Engineer: The target is a RelE/ParE family toxin of a type II toxin-antitoxin system from an unclassified Symploca, possibly just one domain: MQFSLKYAPSFQASLDKLSKSQRFKKNLSDKKALQEKVKEILKEIVEDPFFLNSSVSSEPEPLPKKLKLPSSLEFRKIRFKIGKGESGQVRIVYLVNRDEYKVHLLFIFNHEQYEKRPPDDYIKVLIQDTLEEE
The starting binder is a nanobody: DVQLVESGGGLVQPGGSLRLSCAASESLFRLYVMAWYRQGPGEQRELVAVISARGTTLYADSVKGRFTISRDNAKNMVYLLMSNLRPEDTAVYYCNRFGDRPWGQGTQVTVSS

The predicted pose of the binder on its target:
């Protein structure tokens, strides 16, 4: 069963920021590799958003404190690496809606930008956006 | 470089109101989660309010019900309407993309009895 992709504004902004960061802006080979890897992940995620038989690492991601999701939704994180070093370690956080067959891409970042992930209040606002229409 | 210019601060009596403004020059402003922060004398900078690109808001407990964050994406503006101000709201207020740098100069709010 194929899932549909929904792109949060924050995902578009964070991908642009990552692509233009010092890590990638002057390293065209790694910038191209990043773009190709993201494209590859997005093709795979619509077939299997849990990446069960994939070399791509995906895990459930802990929710921010006091935030609850409907049972149909799951918060997850993908990890992959481009080139060398901590700044090449890239992560995507996303929501899967199993009932509606939707994947909501929320944010992409590298380990240099955030050691673990964006602050909890940022994550809360992104998830709340997804839960609310429009 | 991203330019964020805060304005609207001033001296106000307890119970009074102020509206802070934040002008952004960034072309992708519409896509960002924006936030107001504040830093009181001798204190660490703290988050006050958050607004997503689509208008979803979150507030620090200390300001819930008194402060309202809003945005105008056509004008690249973020606002903080502060009502029922208290002396403990005295701080320099900063606007920024949530979780990001650099910081602007901020705008001083002083609530004095």
């Amino acid at each position: 069963m194929q899932f549909s992709l929904k792109y949060a504004p924050s995902f578009q902004a964070s991908l642009d920021k990552l692509s233009k960061s010092q890590r990638f802006k002057k390293n065209l080979s790694d910038k191209k590799a990043l773009q190709e890897k993201v494209k590859e992940i997005l093709k795979e995620i619509v077939e299997d958003p849990f990446f069960l038989n994939s070399s791509v690492s995906s895990e459930p991601e802990p929710l921010p404190k006091k935030l609850k999701l409907p049972s149909s939704l799951e918060f997850r994180k993908i990890r992959f690496k481009i080139g060398k070093g901590e700044s090449g370690q890239v992560r995507i956080v996303y929501l899967v809606n199993r009932d509606e067959y939707k994947v909501h891409l929320l944010f992409i970042f590298n380990h240099e930008q955030y050691e673990k992930r964006p602050p909890d209040d940022y994550i809360k606002v992104l998830i709340q956006d997804t839960l609310e229409e429009e | 470089d991203v330019q964020l210019v805060e304005s609207g601060g001033g001296l106000v009596q307890p119970g009074g109101s102020l509206r802070l403004s934040c002008a952004a020059s960034e072309s992708l402003f519409r896509l960002y989660v924006m936030a107001w922060y504040r830093q009181g004398p001798g204190e660490q900078r703290e988050l006050v309010a958050v607004i997503s690109a689509r208008g979803t808001t979150l507030y620090a407990d200390s300001v819930k019900g008194r402060f309202t964050i809003s945005r105008d994406n056509a004008k690249n503006m973020v606002y903080l309407l502060m009502s029922n101000l208290r002396p403990e709201d005295t701080a320099v207020y900063y606007c920024n993309r949530f979780g990001d740098r650099p910081w602007g100069q901020g705008t001083q709010v002083t609530v004095s009895s």
How does it sit?

Analyst: The structures and binding effects, however plausible, are only predictions. Numbering runs sequentially along each chain. Binder CDR1 rests on the target helix bearing Pro9, Ala13 and Asp16. CDR2 lies along another, where binder Ser52 and Thr56 hydrogen-bond to target Asp129. In CDR3, Phe98 meets target Pro119, Asp121 and Tyr122, and Asp100 forms a salt bridge with target Lys17.

Engineer: Which way would L58E+F98K move binding?

Analyst: Sharply downward, in the prediction. Binder Leu58 lies against target Asp121, Lys124 and Val125, and Phe98 against the Tyr122 patch. With both charged, no reliable pose emerges. Burying charge may be costly, but the mutations can't be separated.

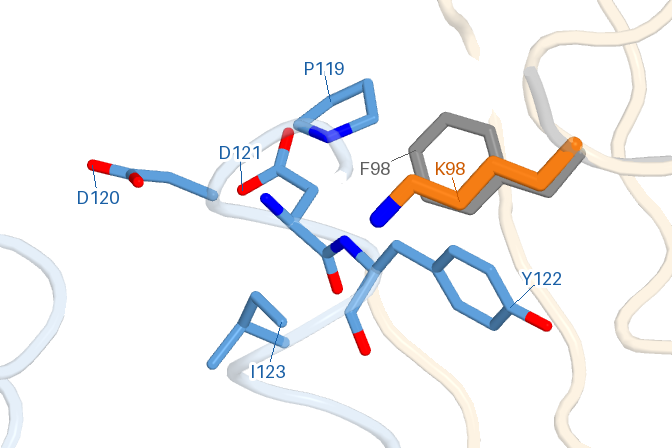
F98K laid onto the earlier pose near target Pro119, Asp121 and Tyr122, with the old side chain gray, the new orange and target residues blue. Only one of the repeated predictions is pictured each time, with dashes for its possible hydrogen bonds; the text goes by what most predictions agree on, which may be fewer bonds.

Engineer: Describe the change in predicted affinity from F98P.

Analyst: It holds steady. Proline gives up target Pro119 and Asp121 but keeps Tyr122 and adds a backbone hydrogen bond to target Tyr114, perhaps an even trade.

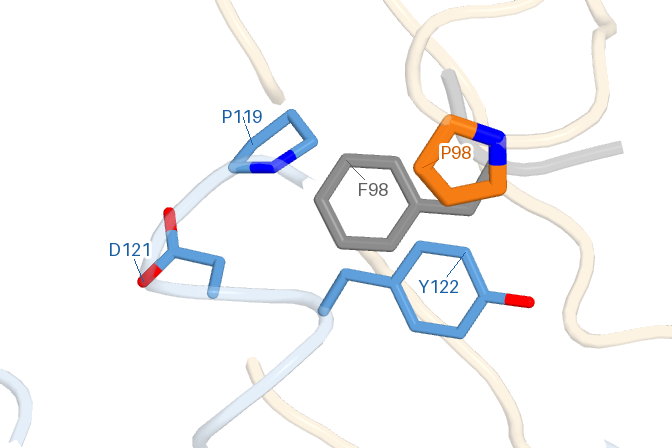
F98P beside target Pro119, Asp121 and Tyr122.

Engineer: Verdict on L31W+R54N?

Analyst: Predicted to be detrimental. Tryptophan adds target Gln12 to Pro9 and Ala13, but binder Leu28 loses target Asp16. Asparagine hydrogen-bonds to target Asp129 and Glu133 while leaving Pro9. The lost packing may outweigh the gains.

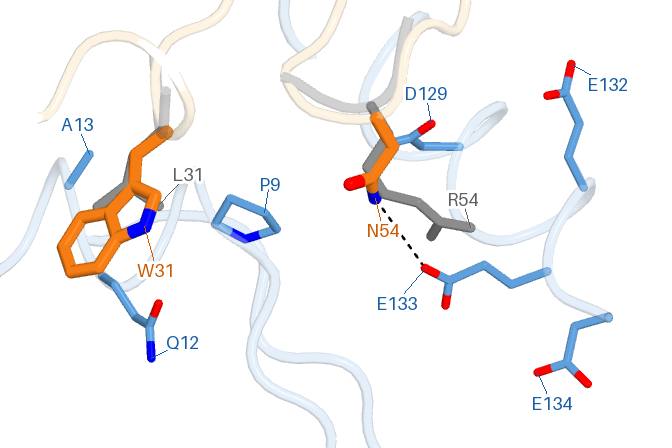
L31W and R54N with target Pro9, Gln12, Ala13, Asp129 and Glu133.

Engineer: Should S52T+F98V be avoided?

Analyst: Not necessarily; the pair is predicted to be neutral. Threonine keeps the hydrogen bond to target Asp129 and adds contact with Val125, while binder Val98 retains only target Tyr122. Gains and losses may cancel.

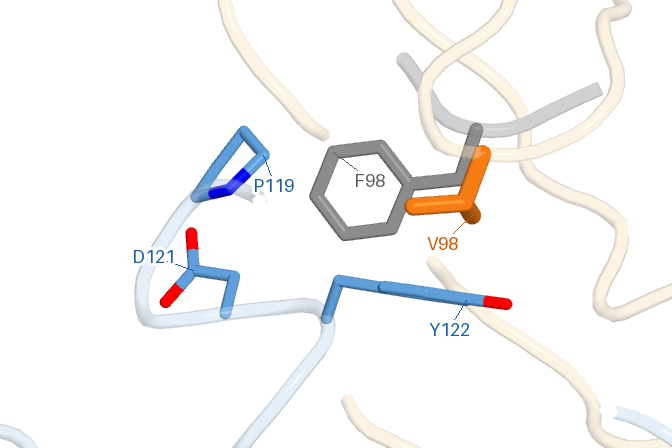
F98V near target Pro119, Asp121 and Tyr122.

Engineer: What happens to binding with T56V?

Analyst: Modelled binding gets weaker. Valine swaps threonine's hydroxyl for a methyl, so it touches target Gln128, Asp129 and Glu132 but loses the hydrogen bond to Asp129. This acidic spot seems to prefer a donor.

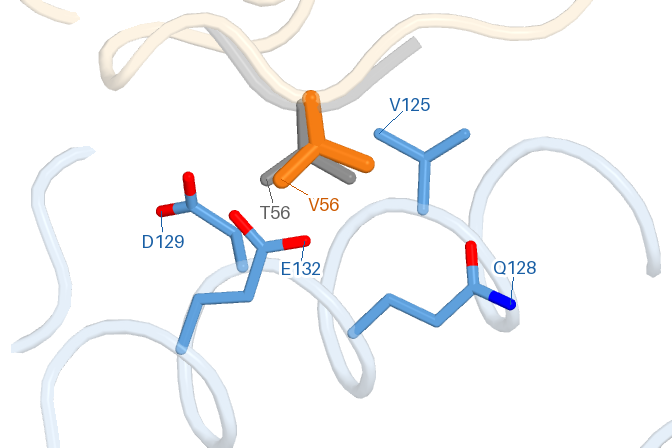
T56V beside target Gln128, Asp129 and Glu132.

Engineer: Is R30H likely to strengthen binding?

Analyst: Yes, by prediction, and it becomes the running best. Neither side chain at this CDR1 position holds a steady target contact. Binder Arg54 gains a salt bridge with target Asp129, but the contacts don't clearly explain the improvement.

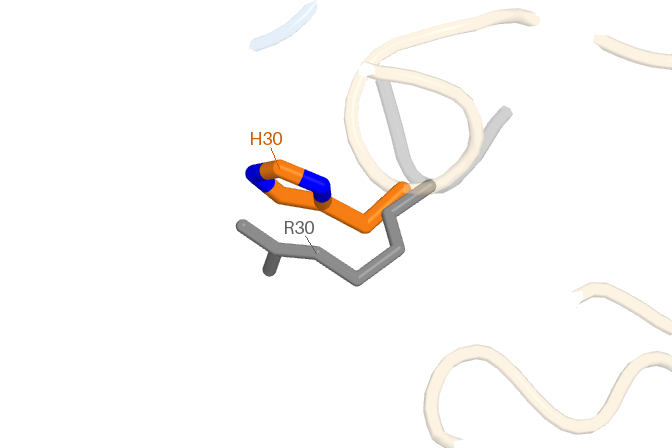
R30H, with no target residue close enough to draw.

Engineer: In what direction would L31D+A53W move binding?

Analyst: Far downward, as computed, with no dependable pose. Binder Leu31 and Ala53 both press on target Pro9, and Leu31 also on Ala13. Charge on that nonpolar patch, or a large ring replacing a methyl, could be responsible.

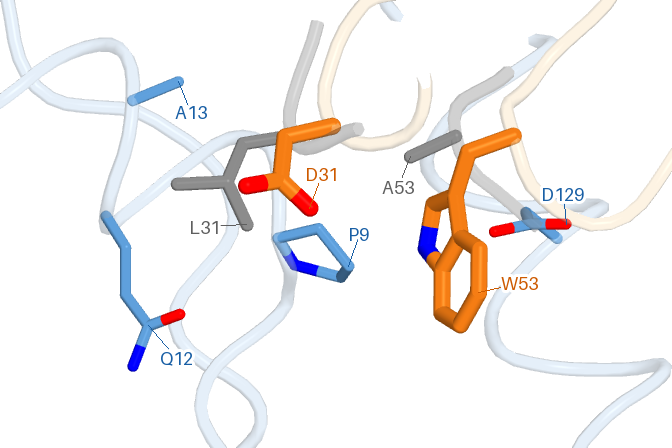
L31D and A53W around target Pro9, Ala13 and Asp129.

Engineer: How does predicted affinity change with L31I+R54H?

Analyst: It falls steeply, and the placement becomes uncertain. Binder Arg54 makes salt bridges with target Asp129 and Glu133, which a mostly neutral histidine is unlikely to keep. Isoleucine's branching might also fit poorly against target Pro9 and Ala13.

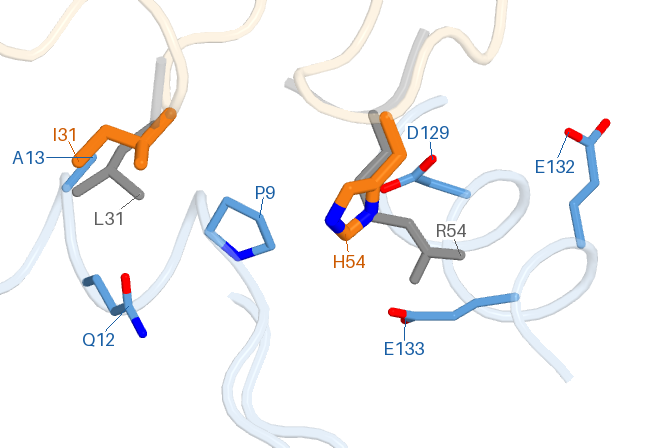
L31I and R54H near target Pro9, Ala13, Asp129 and Glu133.

Engineer: Your verdict on F98Y+G99P?

Analyst: Beneficial in the prediction, so both join the running best. Tyrosine keeps phenylalanine's contacts. Binder Gly99 has no steady partner, whereas proline nestles against target Tyr114, Pro119 and Tyr122 and may stiffen CDR3. The new contacts are proline's, though neither mutation is tested alone.

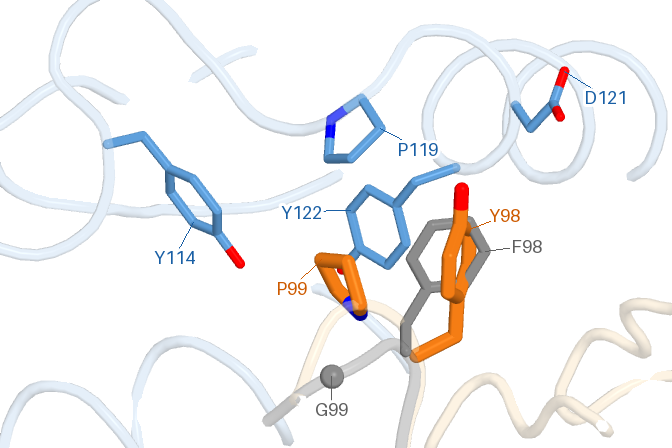
F98Y and G99P against target Tyr114, Pro119, Asp121 and Tyr122.

Engineer: Is R54L+T56S one to avoid?

Analyst: No, it boosts predicted binding, and both carry forward. Leucine gives up the salt bridge with target Glu133 but stays against Pro9 and Asp129. Serine loses target Val125 and Glu132, yet hydrogen-bonds to both the side chain and backbone of Asp129. The pair may simply fit that residue better.

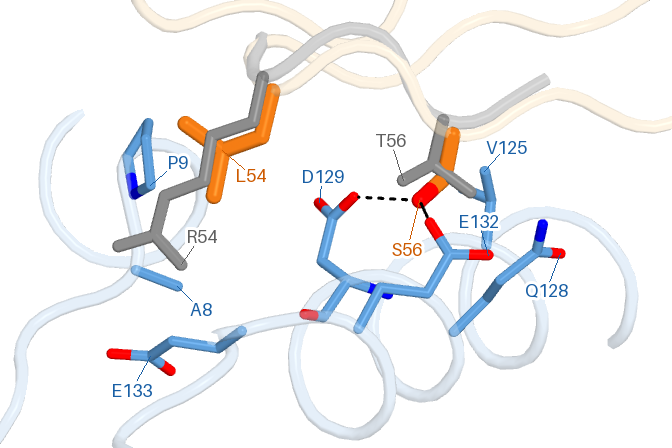
R54L and T56S with target Pro9, Gln128, Asp129 and Glu133.

Engineer: What happens if we go with S52H+L58M?

Analyst: Predicted binding gets much weaker, and no convincing pose remains. Binder Ser52 sits against target Val125 and bonds to Asp129, where histidine may be too large. Methionine could also disturb Leu58's fit along that helix.

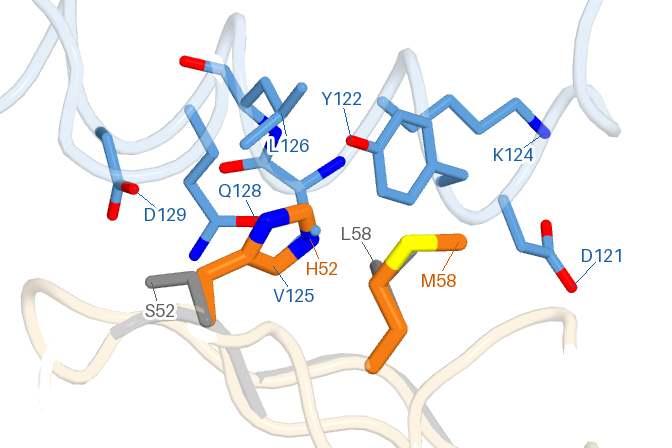
S52H and L58M laid onto the earlier pose near target Lys124, Val125 and Asp129.

Engineer: Is T57S likely to tighten binding?

Analyst: No, it is predicted to be neutral. Either side chain only grazes target Val125 and Gln128, so the missing methyl probably matters little.

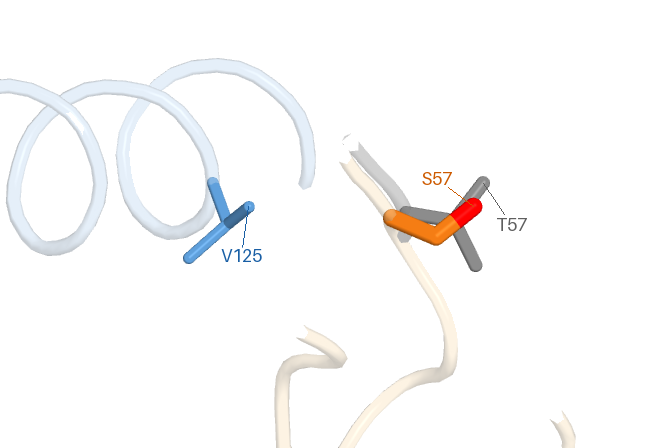
T57S near target Val125.

Engineer: Where would H30I+V33W move binding?

Analyst: Steeply downward in the model, with no trustworthy pose. Binder His30 only brushes target Pro9, but Val33 sits against target Tyr122 and Val125. Crowding by tryptophan is plausible, though unproven.

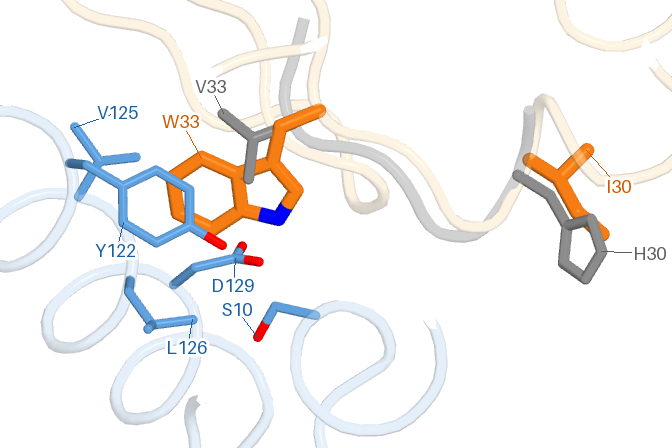
H30I and V33W with target Ser10, Tyr122 and Val125.

Engineer: Describe what L31H+L58F does to predicted affinity.

Analyst: It falls. Histidine keeps leucine's contacts with target Pro9, Gln12 and Ala13, though it is more polar. Binder Phe58 retains target Asp121 but loses Lys124 and Val125, suggesting a flat ring fits that helix less well.

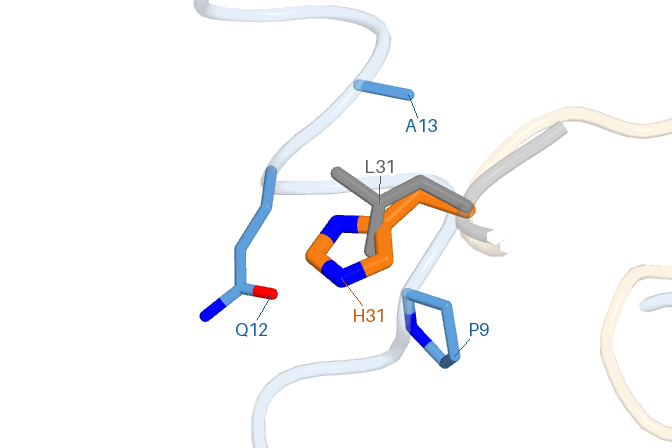
L31H against target Pro9, Gln12 and Ala13.

Engineer: And the verdict on T57G?

Analyst: Neutral, as modelled. The position still just skims target Val125 and Gln128, so its side chain seems dispensable. Binder Leu28 loses target Asp16 without evident cost.

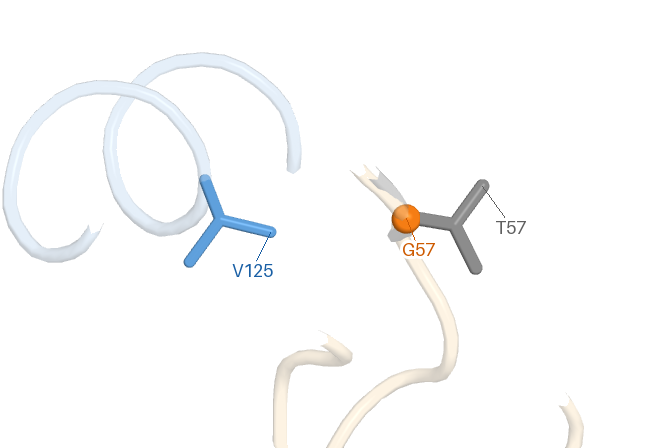
T57G near target Val125.

Engineer: Should we avoid L54R+S56V?

Analyst: Yes, predicted binding drops sharply. Arginine regains the salt bridge with target Glu133, but valine forfeits the hydrogen bonds to Asp129. Binder Leu31, Ser52 and Leu58 also lose target Ala13, Val125 and Lys124, respectively. The earlier T56V result suggests valine contributes.

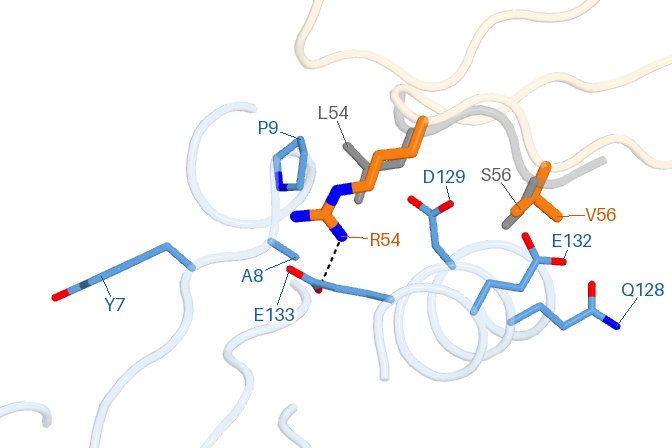
L54R and S56V beside target Pro9, Gln128, Asp129 and Glu133.

Engineer: What becomes of binding with L31A+S56N?

Analyst: It is expected to weaken. Alanine keeps target Pro9 but no longer reaches Gln12 or Ala13. Asparagine bonds to target Asp129 and Glu132 but loses the bond to Asp129's backbone, and binder Leu54 slips off target Pro9. Either mutation could be the cause.

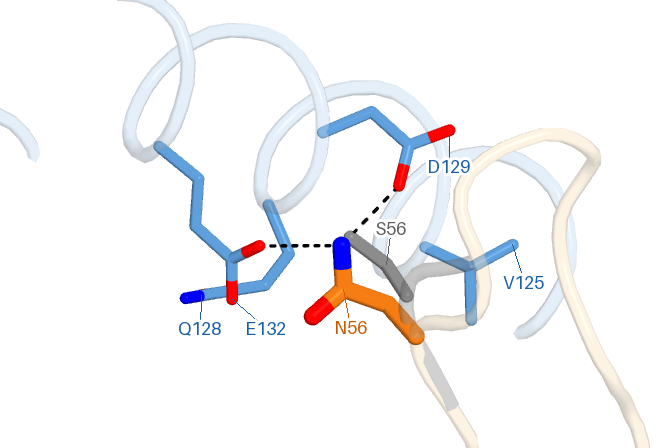
S56N near target Gln128, Asp129 and Glu132.

Engineer: Is S52Y+L54F likely to strengthen binding?

Analyst: No, it is predicted to weaken it greatly, leaving no credible pose. Binder Ser52 and Leu54 both meet target Asp129, where aromatic rings may crowd the helix and break serine's hydrogen bond.

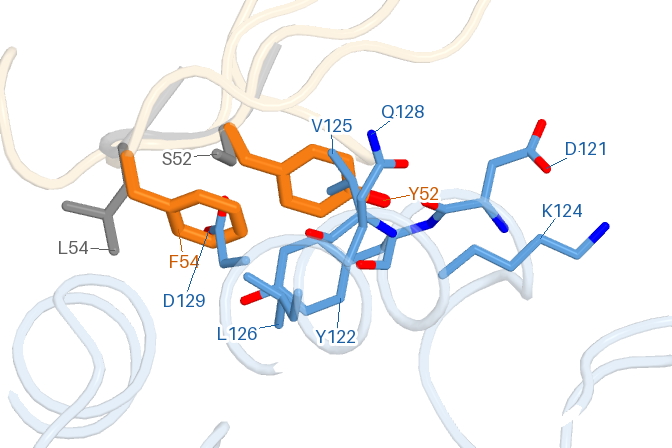
S52Y and L54F laid onto the earlier pose near target Val125, Gln128 and Asp129.

Engineer: Which design is best overall?

Analyst: The one carrying R30H+R54L+T56S+F98Y+G99P, predicted to bind far better than the start, with a confidently modelled interface: DVQLVESGGGLVQPGGSLRLSCAASESLFHLYVMAWYRQGPGEQRELVAVISALGSTLYADSVKGRFTISRDNAKNMVYLLMSNLRPEDTAVYYCNRYPDRPWGQGTQVTVSS

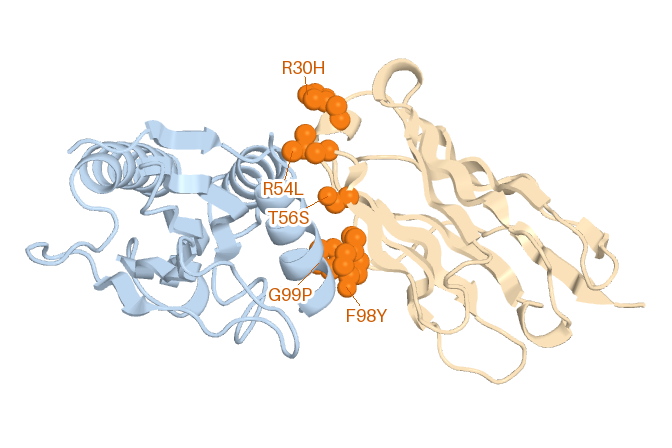
The whole final complex, with the target pale blue, the binder pale orange and side chains that differ from the start as orange spheres.

Engineer: So what does this target want from a binder?

Analyst: The predictions favor small hydroxyl side chains at binder positions 52 and 56, hydrogen-bonding to target Asp129. Around them they favor modest nonpolar ones: Leu31, Ala53 and Leu54 on target Pro9, and Val33, Val50 and Leu58 on target Val125. In CDR3, they favor Tyr98 with Pro99 over the target's Tyr122 patch, while Asp100 keeps its salt bridge with target Lys17. Histidine beats arginine at binder position 30 for unclear reasons, position 57 is forgiving, and 98 tolerates smaller nonpolar residues.

They argue against valine at 56. On the evidence of paired mutations only, they also disfavor replacing Leu31 or Leu58, adding charge at 31, 58 or 98, and putting bulky rings at 33, 52, 53 or 54.